User: A tryptophan sits beside a lysine on a helix of this target, a rhodanese domain-containing protein from an unclassified Pedobacter. What does an antibody Fv need at that site?

Target: MGEADITEIGGEELSVLMESSATLVVDVRELSELPKLNPKVIRQVPMSKFNTYLQTDIPQKNIVLLCQHGIRSVTAAEALNDKYGNTKNIYSLKGGIAKWQNYLKEVQR

Starting Fv: VH: EVQLVESGGGLIQPGGSLRLSCVVSGFPLSKSIMSWIRQAPGKGLEWVSVILPNGFQVYADSVKGRFTISRDSSQNTLYLQMNSLRAEDTAVYYCARENPSYAAWGQGTLVTVSS VL: DIQMTQSPSPLSASVGDRVTITCQASQDIGDDLNWYQQKPGKAPKLLIHDASTLQAGVPSRFSGSGSGTDFTFTISSLQPEDIATYYCQQDIRYPRTFGGGTKVEIK

Predicted complex (target, then binder):
């Protein structure tokens, strides 16, 4: 059973969601972590700064959170879900970057 | 508690149309990835379609252009509109919640397409 | 599409036997492999997800292993209530695809 209320997705669902301009992808890893992702496509907001980020308005309807293994990203998704409720679709990438490297290359073009 | 209840199955002639319903409770339908999965009598399981929370839909090749998945979140109901039905569409149809495995299923509703 | 091939089918065993079912994917699916139990007239029931993780409430005699293309499902000591058809299923891609099923019967 996944976490309550947080929808977990795989790489194929991520690729589909990224076809829409209404989708924001957020990498919650700390800046020192590798591999680096393209910041023009995937916004980096480290978990250590995530509470500050929660104070901003996010215009996108769909938000996908990712981290290295999909654990921290569920925590971040829960925080966004608490803020936005039913007004946004909040997702976490199950298995994180470690699992989905090939799909992440695709969506970063 | 999570519940899914399908309805709308029955006997229909080839070429006919039928709409299946799946009423859910215990989770937010609007935020969920939902699938239809079917099983012909005595046969295995076949994935039919999925709908994502943003409304994006994917279909098995065998049903593309004939079936439409949709939902009405205000009624907690998932639908499968089946048009141009064929004998090979005869099956028990299940709705299921994907995350990404299928831990929650309905009981199924039988669709029989026969002259 | 990813083909899922199960064996054996069918399988006859005695109560208390160790039962092993294999599932082979036509391409690498990592650990994105689920196992379901289905009894006649009932919906499938998820037993194992992510190849080896037991669903909550599922008895510990059930287990799964494998990654990539080759997966194994094991019942360590068959009980009468385990008579069912078992399906593997990949969830890495759409269409989601199932194995053909393995019907486990009592000798």
């Amino acid at each position: 059973m996944g976490e309550a209320d947080i929808t977990e997705i795989g790489g194929e669902e991520l690729s589909v969601l990224m076809e829409s301009s209404a989708t924001l992808v957020v990498d919650v890893r700390e800046l020192s972590e590798l591999p680096k992702l393209n910041p023009k496509v995937i916004r980096q907001v480290p978990m250590s700064k995530f509470n500050t980020y929660l104070q901003t308005d996010i215009p996108q309807k769909n938000i996908v959170l990712l981290c290295q293994h999909g654990i921290r990203s569920v925590t971040a998704a829960e925080a966004l879900n608490d803020k936005y409720g039913n007004t946004k679709n909040i997702y976490s990438l199950k298995g994180g970057i470690a699992k989905w490297q090939n799909y992440l290359k695709e969506v970063q073009r | 508690e999570v519940q899914l209840v399908e309805s709308g199955g029955g006997l229909i002639q080839p070429g006919g149309s039928l709409r299946l319903s799946c009423v859910v409770s215990g989770f937010p339908l609007s935020k969920s990835i939902m699938s239809w999965i079917r099983q012909a009598p005595g046969k295995g399981l076949e994935w039919v379609s999925v709908i994502l929370p943003n409304g994006f839909q994917v279909y098995a090749d065998s049903v593309k252009g004939r079936f439409t998945i949709s939902r009405d979140s205000s009624q907690n109901t998932l639908y499968l509109q089946m048009n141009s039905l064929r004998a090979e569409d005869t099956a028990v149809y299940y709705c299921a919640r994907e995350n990404p495995s299928y831990a929650a299923w309905g009981q199924g509703t039988l669709v029989t397409v026969s002259s | 599409d990813i083909q899922m091939t199960q064996s054996p089918s069918p399988l006859s065993a005695s109560v208390g036997d160790r039962v092993t079912i294999t599932c082979q994917a036509s391409q690498d699916i990592g650990d994105d492999l689920n196992w379901y139990q289905q009894k006649p007239g009932k919906a499938p029931k998820l037993l194992i997800h992510d190849a080896s993780t037991l669903q909550a409430g599922v008895p510990s005699r059930f287990s799964g292993s494998g990654s990539g293309t080759d997966f194994t499902f094991t019942i360590s000591s068959l009980q009468p209530e385990d008579i069912a058809t078992y399906y593997c299923q990949q969830d890495i891609r759409y269409p989601r695809t199932f194995g053909g099923g393995t019907k486990v019967e009592i000798k």

Expert: The structures and binding effects here are computed, not measured, and may be mistaken. H: and L: mark the antibody's heavy and light chains, each numbered sequentially; unprefixed residues belong to the target.

User: What does H:Phe56Val/L:Gly30Ile do?

Expert: The modelled interface improves greatly, making this the current lead. In CDR-L1, isoleucine rests against Lys99, where glycine has no steady contact. In CDR-H2, the smaller valine keeps phenylalanine's contact with Val16. Covering the lysine's hydrocarbon stem plausibly helps, though either substitution could contribute.

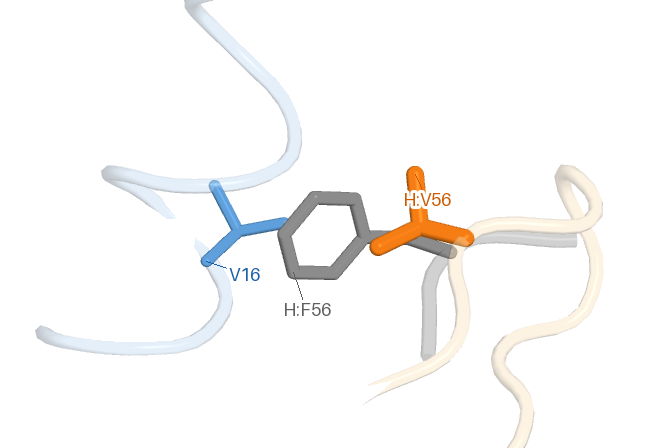
H:Phe56Val beside Val16, with the old side chain gray, the new one orange and the target blue. Each close-up shows one of several predicted models, with close polar atoms joined by dashes; some don't hold up in repeat predictions, and the text doesn't count them.

User: And H:Lys31Asn/H:Leu52Trp?

Expert: The pair is predicted to be neutral, so the lead stands. Tryptophan reaches beyond Leu17 to Ile9, Glu13 and Tyr91, but H:Asn54 and H:Val56 lose their contacts. Asparagine gives up lysine's hydrogen bonds to Asn81 and the Gly85 backbone. Gains and losses may cancel.

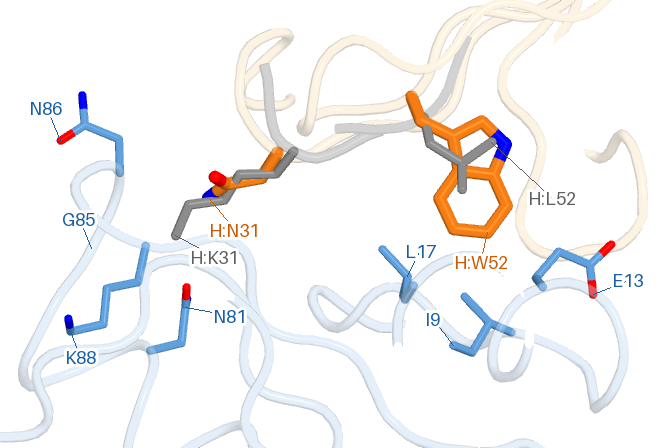
H:Lys31Asn/H:Leu52Trp with Ile9, Glu13, Leu17, Asn81 and Gly85.

User: What about H:Phe27Tyr/L:Ile30Val?

Expert: This variant comes out behind in the prediction. Where phenylalanine only grazes Asp5, tyrosine lies against it and Ala4 and hydrogen-bonds to the Asp5 backbone. However, the H:Arg97 salt bridge to Asp5 disappears, and the shorter valine misses Lys99, losses that may outweigh the gain.

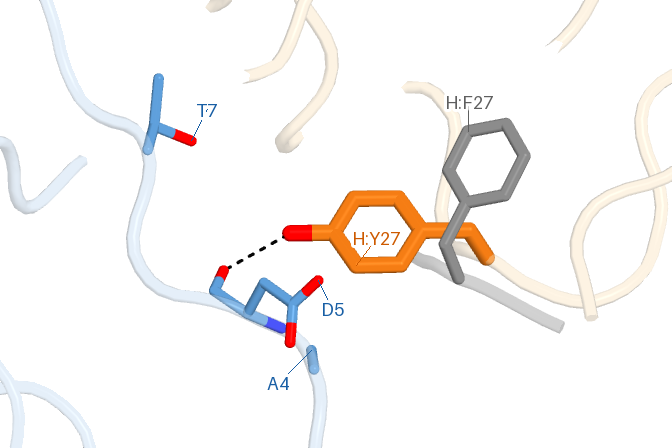
H:Phe27Tyr with Ala4, Asp5 and Thr7.

User: How does H:Gly26Leu/H:Asn54His/L:Asp50Trp fare?

Expert: The modelled interface deteriorates sharply. Tryptophan lies against Lys94 and Lys99 but cannot replace aspartate's salt bridge to Lys94, a likely cost. Histidine keeps the Leu17 contact, leucine loses glycine's faint touch on Met1, and H:Pro53 parts from Asn89.

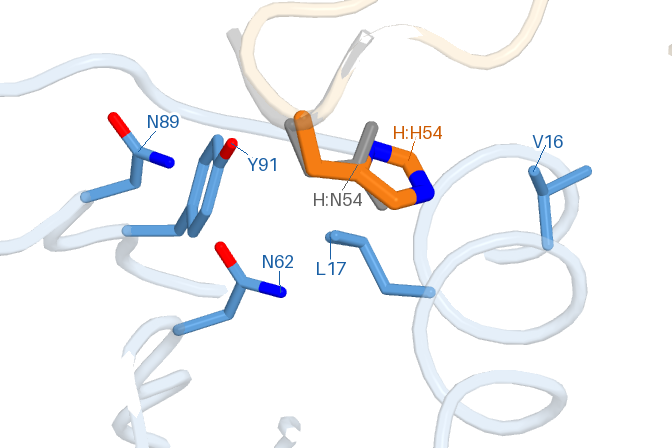
H:Asn54His with Val16, Leu17, Asn62, Asn89 and Tyr91.

User: And H:Glu98Tyr/L:Asp32Glu/L:Arg93Lys?

Expert: This is predicted to be beneficial and becomes the current lead. Tyrosine in CDR-H3 only brushes Glu8, but it removes a negative charge near Glu13, probably easing repulsion. The longer L:Glu32 keeps the Lys99 salt bridge and reaches Trp100, while L:Asp50 also pairs with Lys99. The gain comes despite losing arginine's hydrogen bond to Tyr103 and the packing of L:Ile30 against Lys99.

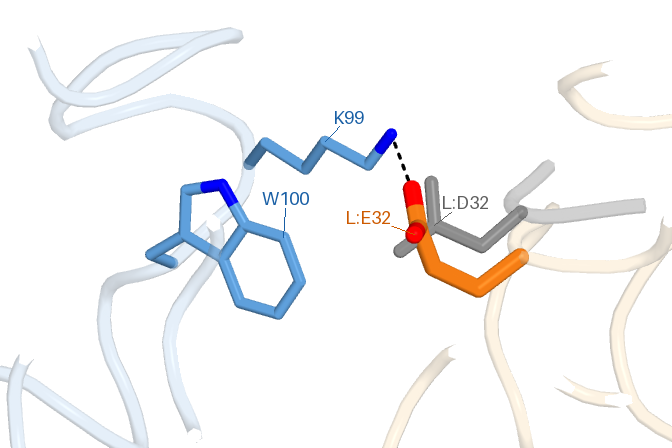
L:Asp32Glu with Lys99 and Trp100.

User: What happens with H:Lys31Val/L:Lys93Ala?

Expert: It falls far behind in the prediction. Valine keeps the backbone hydrogen bond to Thr7 but loses Asn81, Gly85 and Asn86, suggesting that this polar patch suits a polar side chain. Alanine, like the lysine it replaces, only skims Glu12 and Tyr103. L:Tyr94 also loses its backbone bond to Glu12.

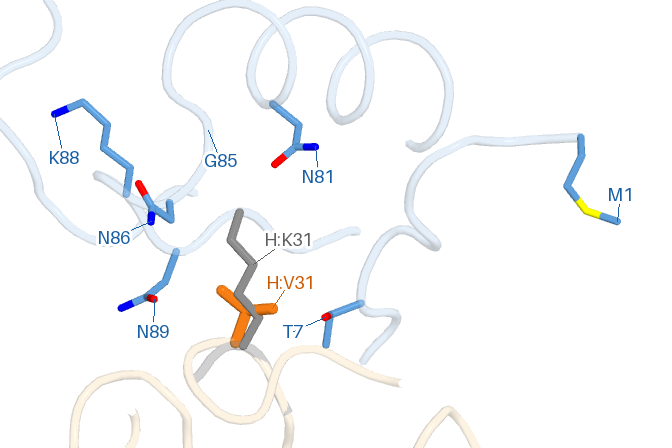
H:Lys31Val with Thr7, Asn81, Gly85 and Asn86.

User: And L:His49Thr/L:Asp50Gly/L:Ile92Trp?

Expert: The combination is predicted to be deleterious. Tryptophan preserves isoleucine's contacts with Trp100 and Tyr103, and the framework threonine loses only a slight touch on Lys94. The likelier cost is glycine, which removes the salt bridges from L:Asp50 to Lys94 and Lys99.

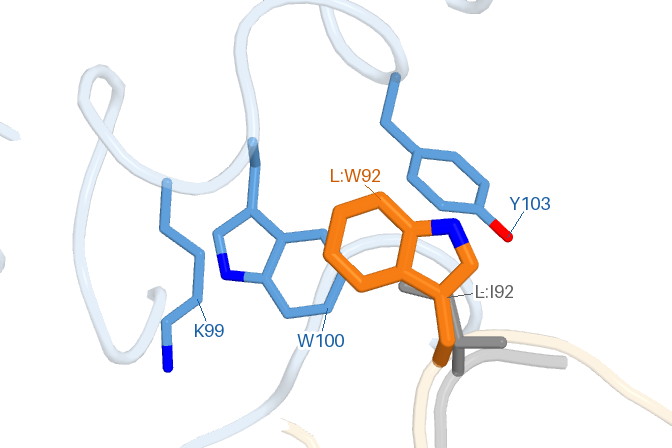
L:Ile92Trp with Lys99, Trp100 and Tyr103.

User: What of H:Pro53Gly/H:Pro100Lys?

Expert: It comes out about level in the prediction and is not kept. Glycine trades proline's packing against Asn89 and Tyr91 for backbone hydrogen bonds. Lysine stays against Lys94 and adds a salt bridge and backbone bond to Glu8, while H:Lys31 loses its bond to Thr7. Extra backbone flexibility may offset the new bonds.

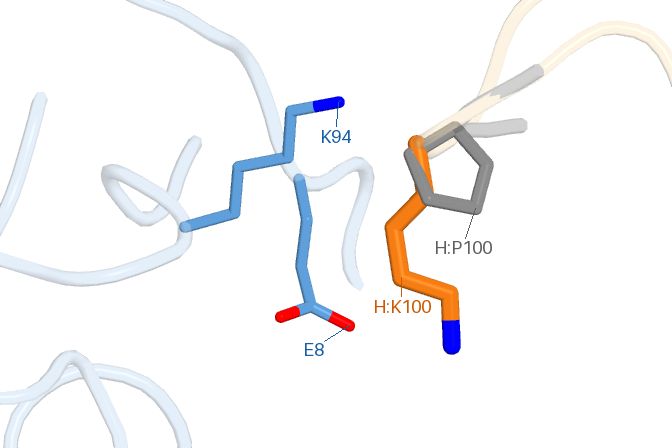
H:Pro100Lys with Glu8 and Lys94.

User: How about H:Ile33Phe/H:Asn99Tyr?

Expert: The modelled interface deteriorates greatly. Phenylalanine meets Ile9, Glu13 and Tyr91 instead of Thr7, and tyrosine settles on Thr7, where asparagine only grazes Ile6. H:Lys31 loses its bonds to Thr7 and Asn81, and H:Pro53 leaves Asn89, so the bulky rings may displace their neighbors.

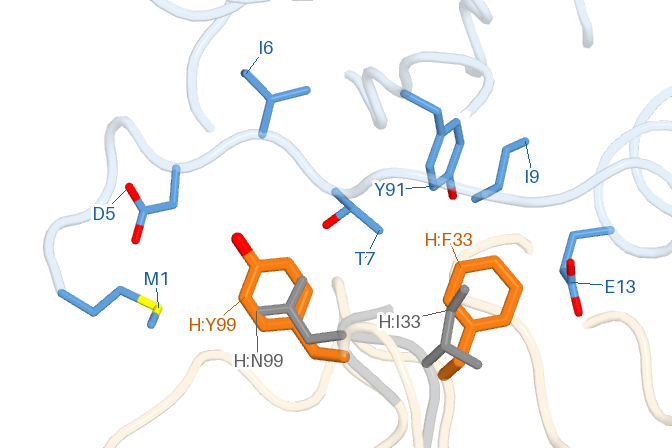
H:Ile33Phe/H:Asn99Tyr with Ile6, Thr7, Ile9, Glu13 and Tyr91.

User: And H:Pro28Ser/H:Ile33Val/L:Asp31Val?

Expert: The prediction puts it behind the current lead. Serine gains a backbone bond to Asp5, but H:Val33 hardly reaches Thr7, and L:Val31 cannot keep aspartate's salt bridge to Lys99. L:Asp50 also loses Lys94, and L:Ile92 loses Trp100. Poorer charge pairing and looser packing could both matter.

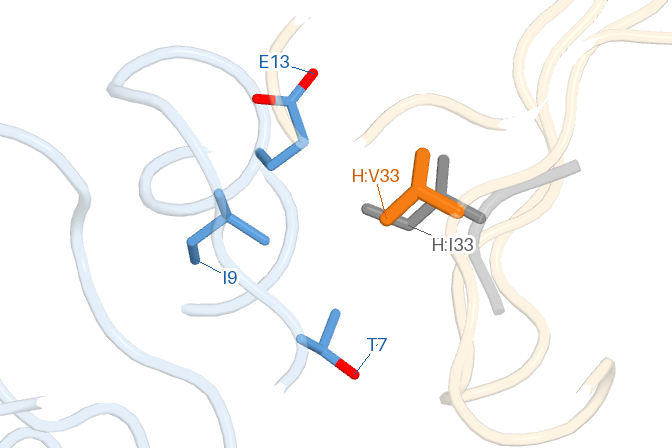
H:Ile33Val with Thr7, Ile9 and Glu13.

User: What does H:Pro100Leu/L:Tyr94Ala do?

Expert: It is predicted to be strongly deleterious. The complex cannot be modelled reliably, so its contacts are unknown. In the lead, H:Pro100 meets Lys94, while L:Tyr94 covers Glu12, Glu13 and Val16 and hydrogen-bonds to the glutamates. Losing that ring is a plausible cause, though leucine may contribute.

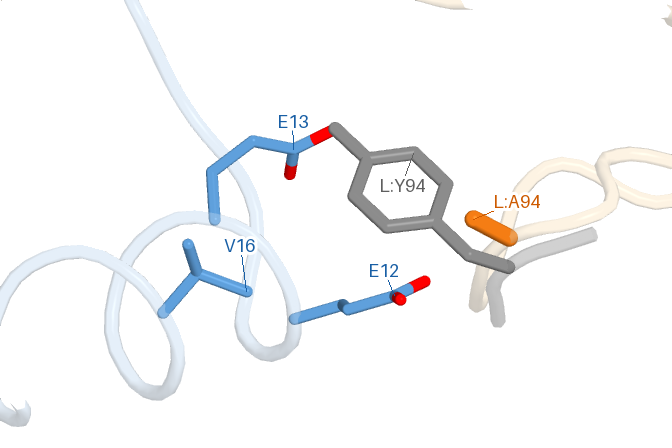
L:Tyr94Ala with Glu12, Glu13 and Val16.

User: And H:Tyr98Leu/L:Ile30Val?

Expert: Here the modelled interface deteriorates. Leucine brushes Glu13 instead of Glu8, and valine loses isoleucine's light touch on Lys99 and Trp100. L:Tyr94 loses its backbone bond to Glu12, while L:Glu32 gains a bridge to Lys94. These shifts do not clearly explain the result.

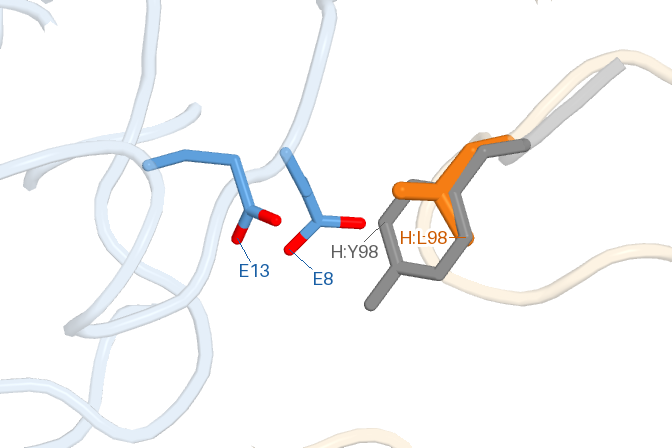
H:Tyr98Leu with Glu8 and Glu13.

User: How does H:Pro53Met/L:Ile92Gly compare?

Expert: It comes out far behind in the prediction. Methionine retains proline's contacts with Asn89 and Tyr91. Glycine in CDR-L3 keeps the backbone bond to Tyr103 but has no side chain to cover that ring or Trp100, probably the greater loss. The L:Tyr94 backbone bond to Glu12 also goes.

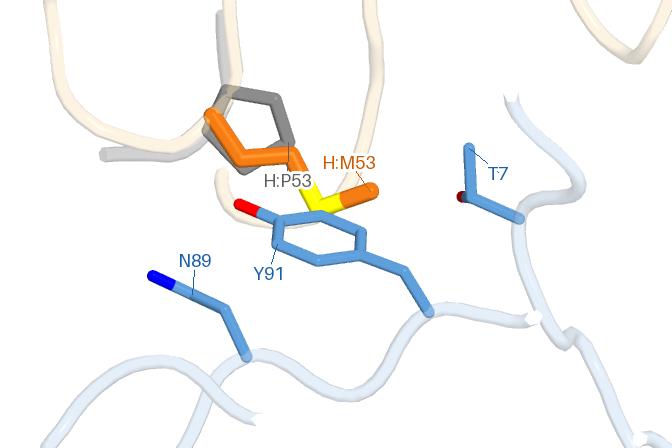
H:Pro53Met with Thr7, Asn89 and Tyr91.

User: What about H:Pro28Thr/H:Ala103Tyr?

Expert: This variant comes out ahead in the prediction and becomes the current lead. Threonine grazes Asn86 rather than Asp5, and neither H:Ala103 nor H:Tyr103 steadily touches the target. The benefit may be indirect: H:Asn99 gains a hydrogen bond to the Ile6 backbone, and L:Glu32 a salt bridge to Lys94.

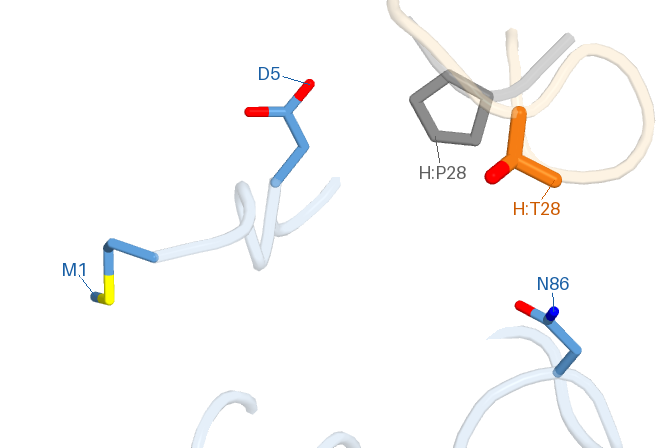
H:Pro28Thr with Met1, Asp5 and Asn86.

User: And H:Pro100Gly/L:Ile92Phe?

Expert: The predicted effect is neutral, leaving the lead unchanged. Glycine exchanges proline's packing against Lys94 for backbone bonds to it and Glu8. Phenylalanine reproduces isoleucine's contacts with Trp100 and Tyr103, suggesting that either hydrophobic side chain can serve.

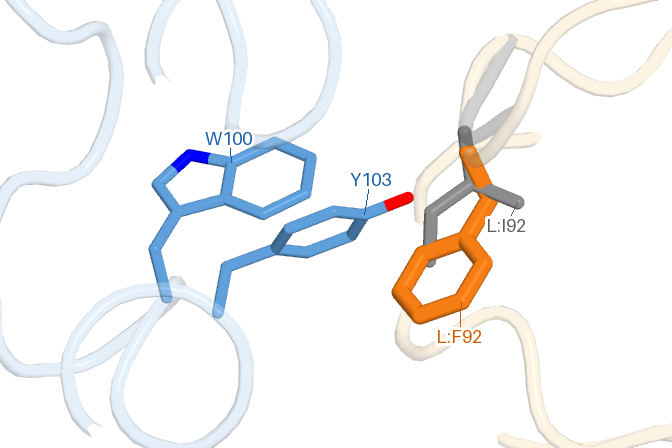
L:Ile92Phe with Trp100 and Tyr103.

User: Which design is best overall?

Expert: It carries H:Pro28Thr/H:Phe56Val/H:Glu98Tyr/H:Ala103Tyr and L:Gly30Ile/L:Asp32Glu/L:Arg93Lys. It comes out far ahead of the start in the prediction, with a confidently modelled interface.

Final Fv: VH: EVQLVESGGGLIQPGGSLRLSCVVSGFTLSKSIMSWIRQAPGKGLEWVSVILPNGVQVYADSVKGRFTISRDSSQNTLYLQMNSLRAEDTAVYYCARYNPSYYAWGQGTLVTVSS VL: DIQMTQSPSPLSASVGDRVTITCQASQDIIDELNWYQQKPGKAPKLLIHDASTLQAGVPSRFSGSGSGTDFTFTISSLQPEDIATYYCQQDIKYPRTFGGGTKVEIK

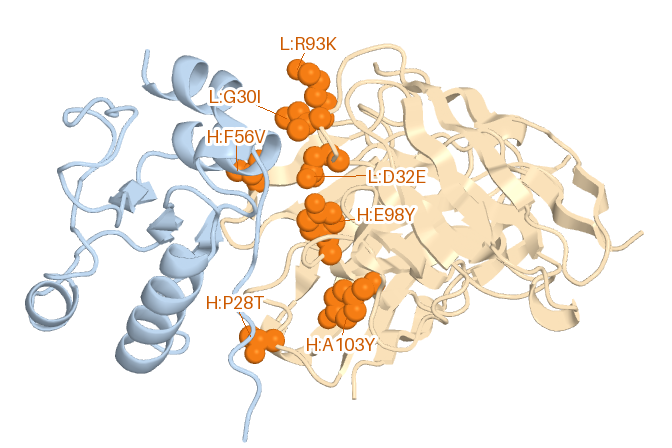
The final complex, with the target pale blue, the binder pale orange and side chains that differ from the start as orange spheres.

User: What does this target want from a binder?

Expert: Substitutions always come in groups here, so individual roles are inferred. The predictions favor acidic side chains at L:Asp31, L:Glu32 and L:Asp50 around Lys94 and Lys99, with L:Ile30 alongside and a hydrophobic residue such as L:Ile92 over Trp100 and Tyr103.

At Glu12 and Glu13, they favor the hydrogen-bonding ring of L:Tyr94, the positive L:Arg96 and an uncharged H:Tyr98. H:Leu52 and H:Val56 give nonpolar cover to Val16 and Leu17. Polar H:Lys31 reaches Asn81 and Gly85, while the moderately sized H:Ile33 and H:Asn99 fit around Thr7.

They disfavor variants that remove those light-chain acids, strip the side chain from L:Ile92 or L:Tyr94, put valine in place of H:Lys31 or L:Ile30, or crowd the Thr7 region with aromatic rings.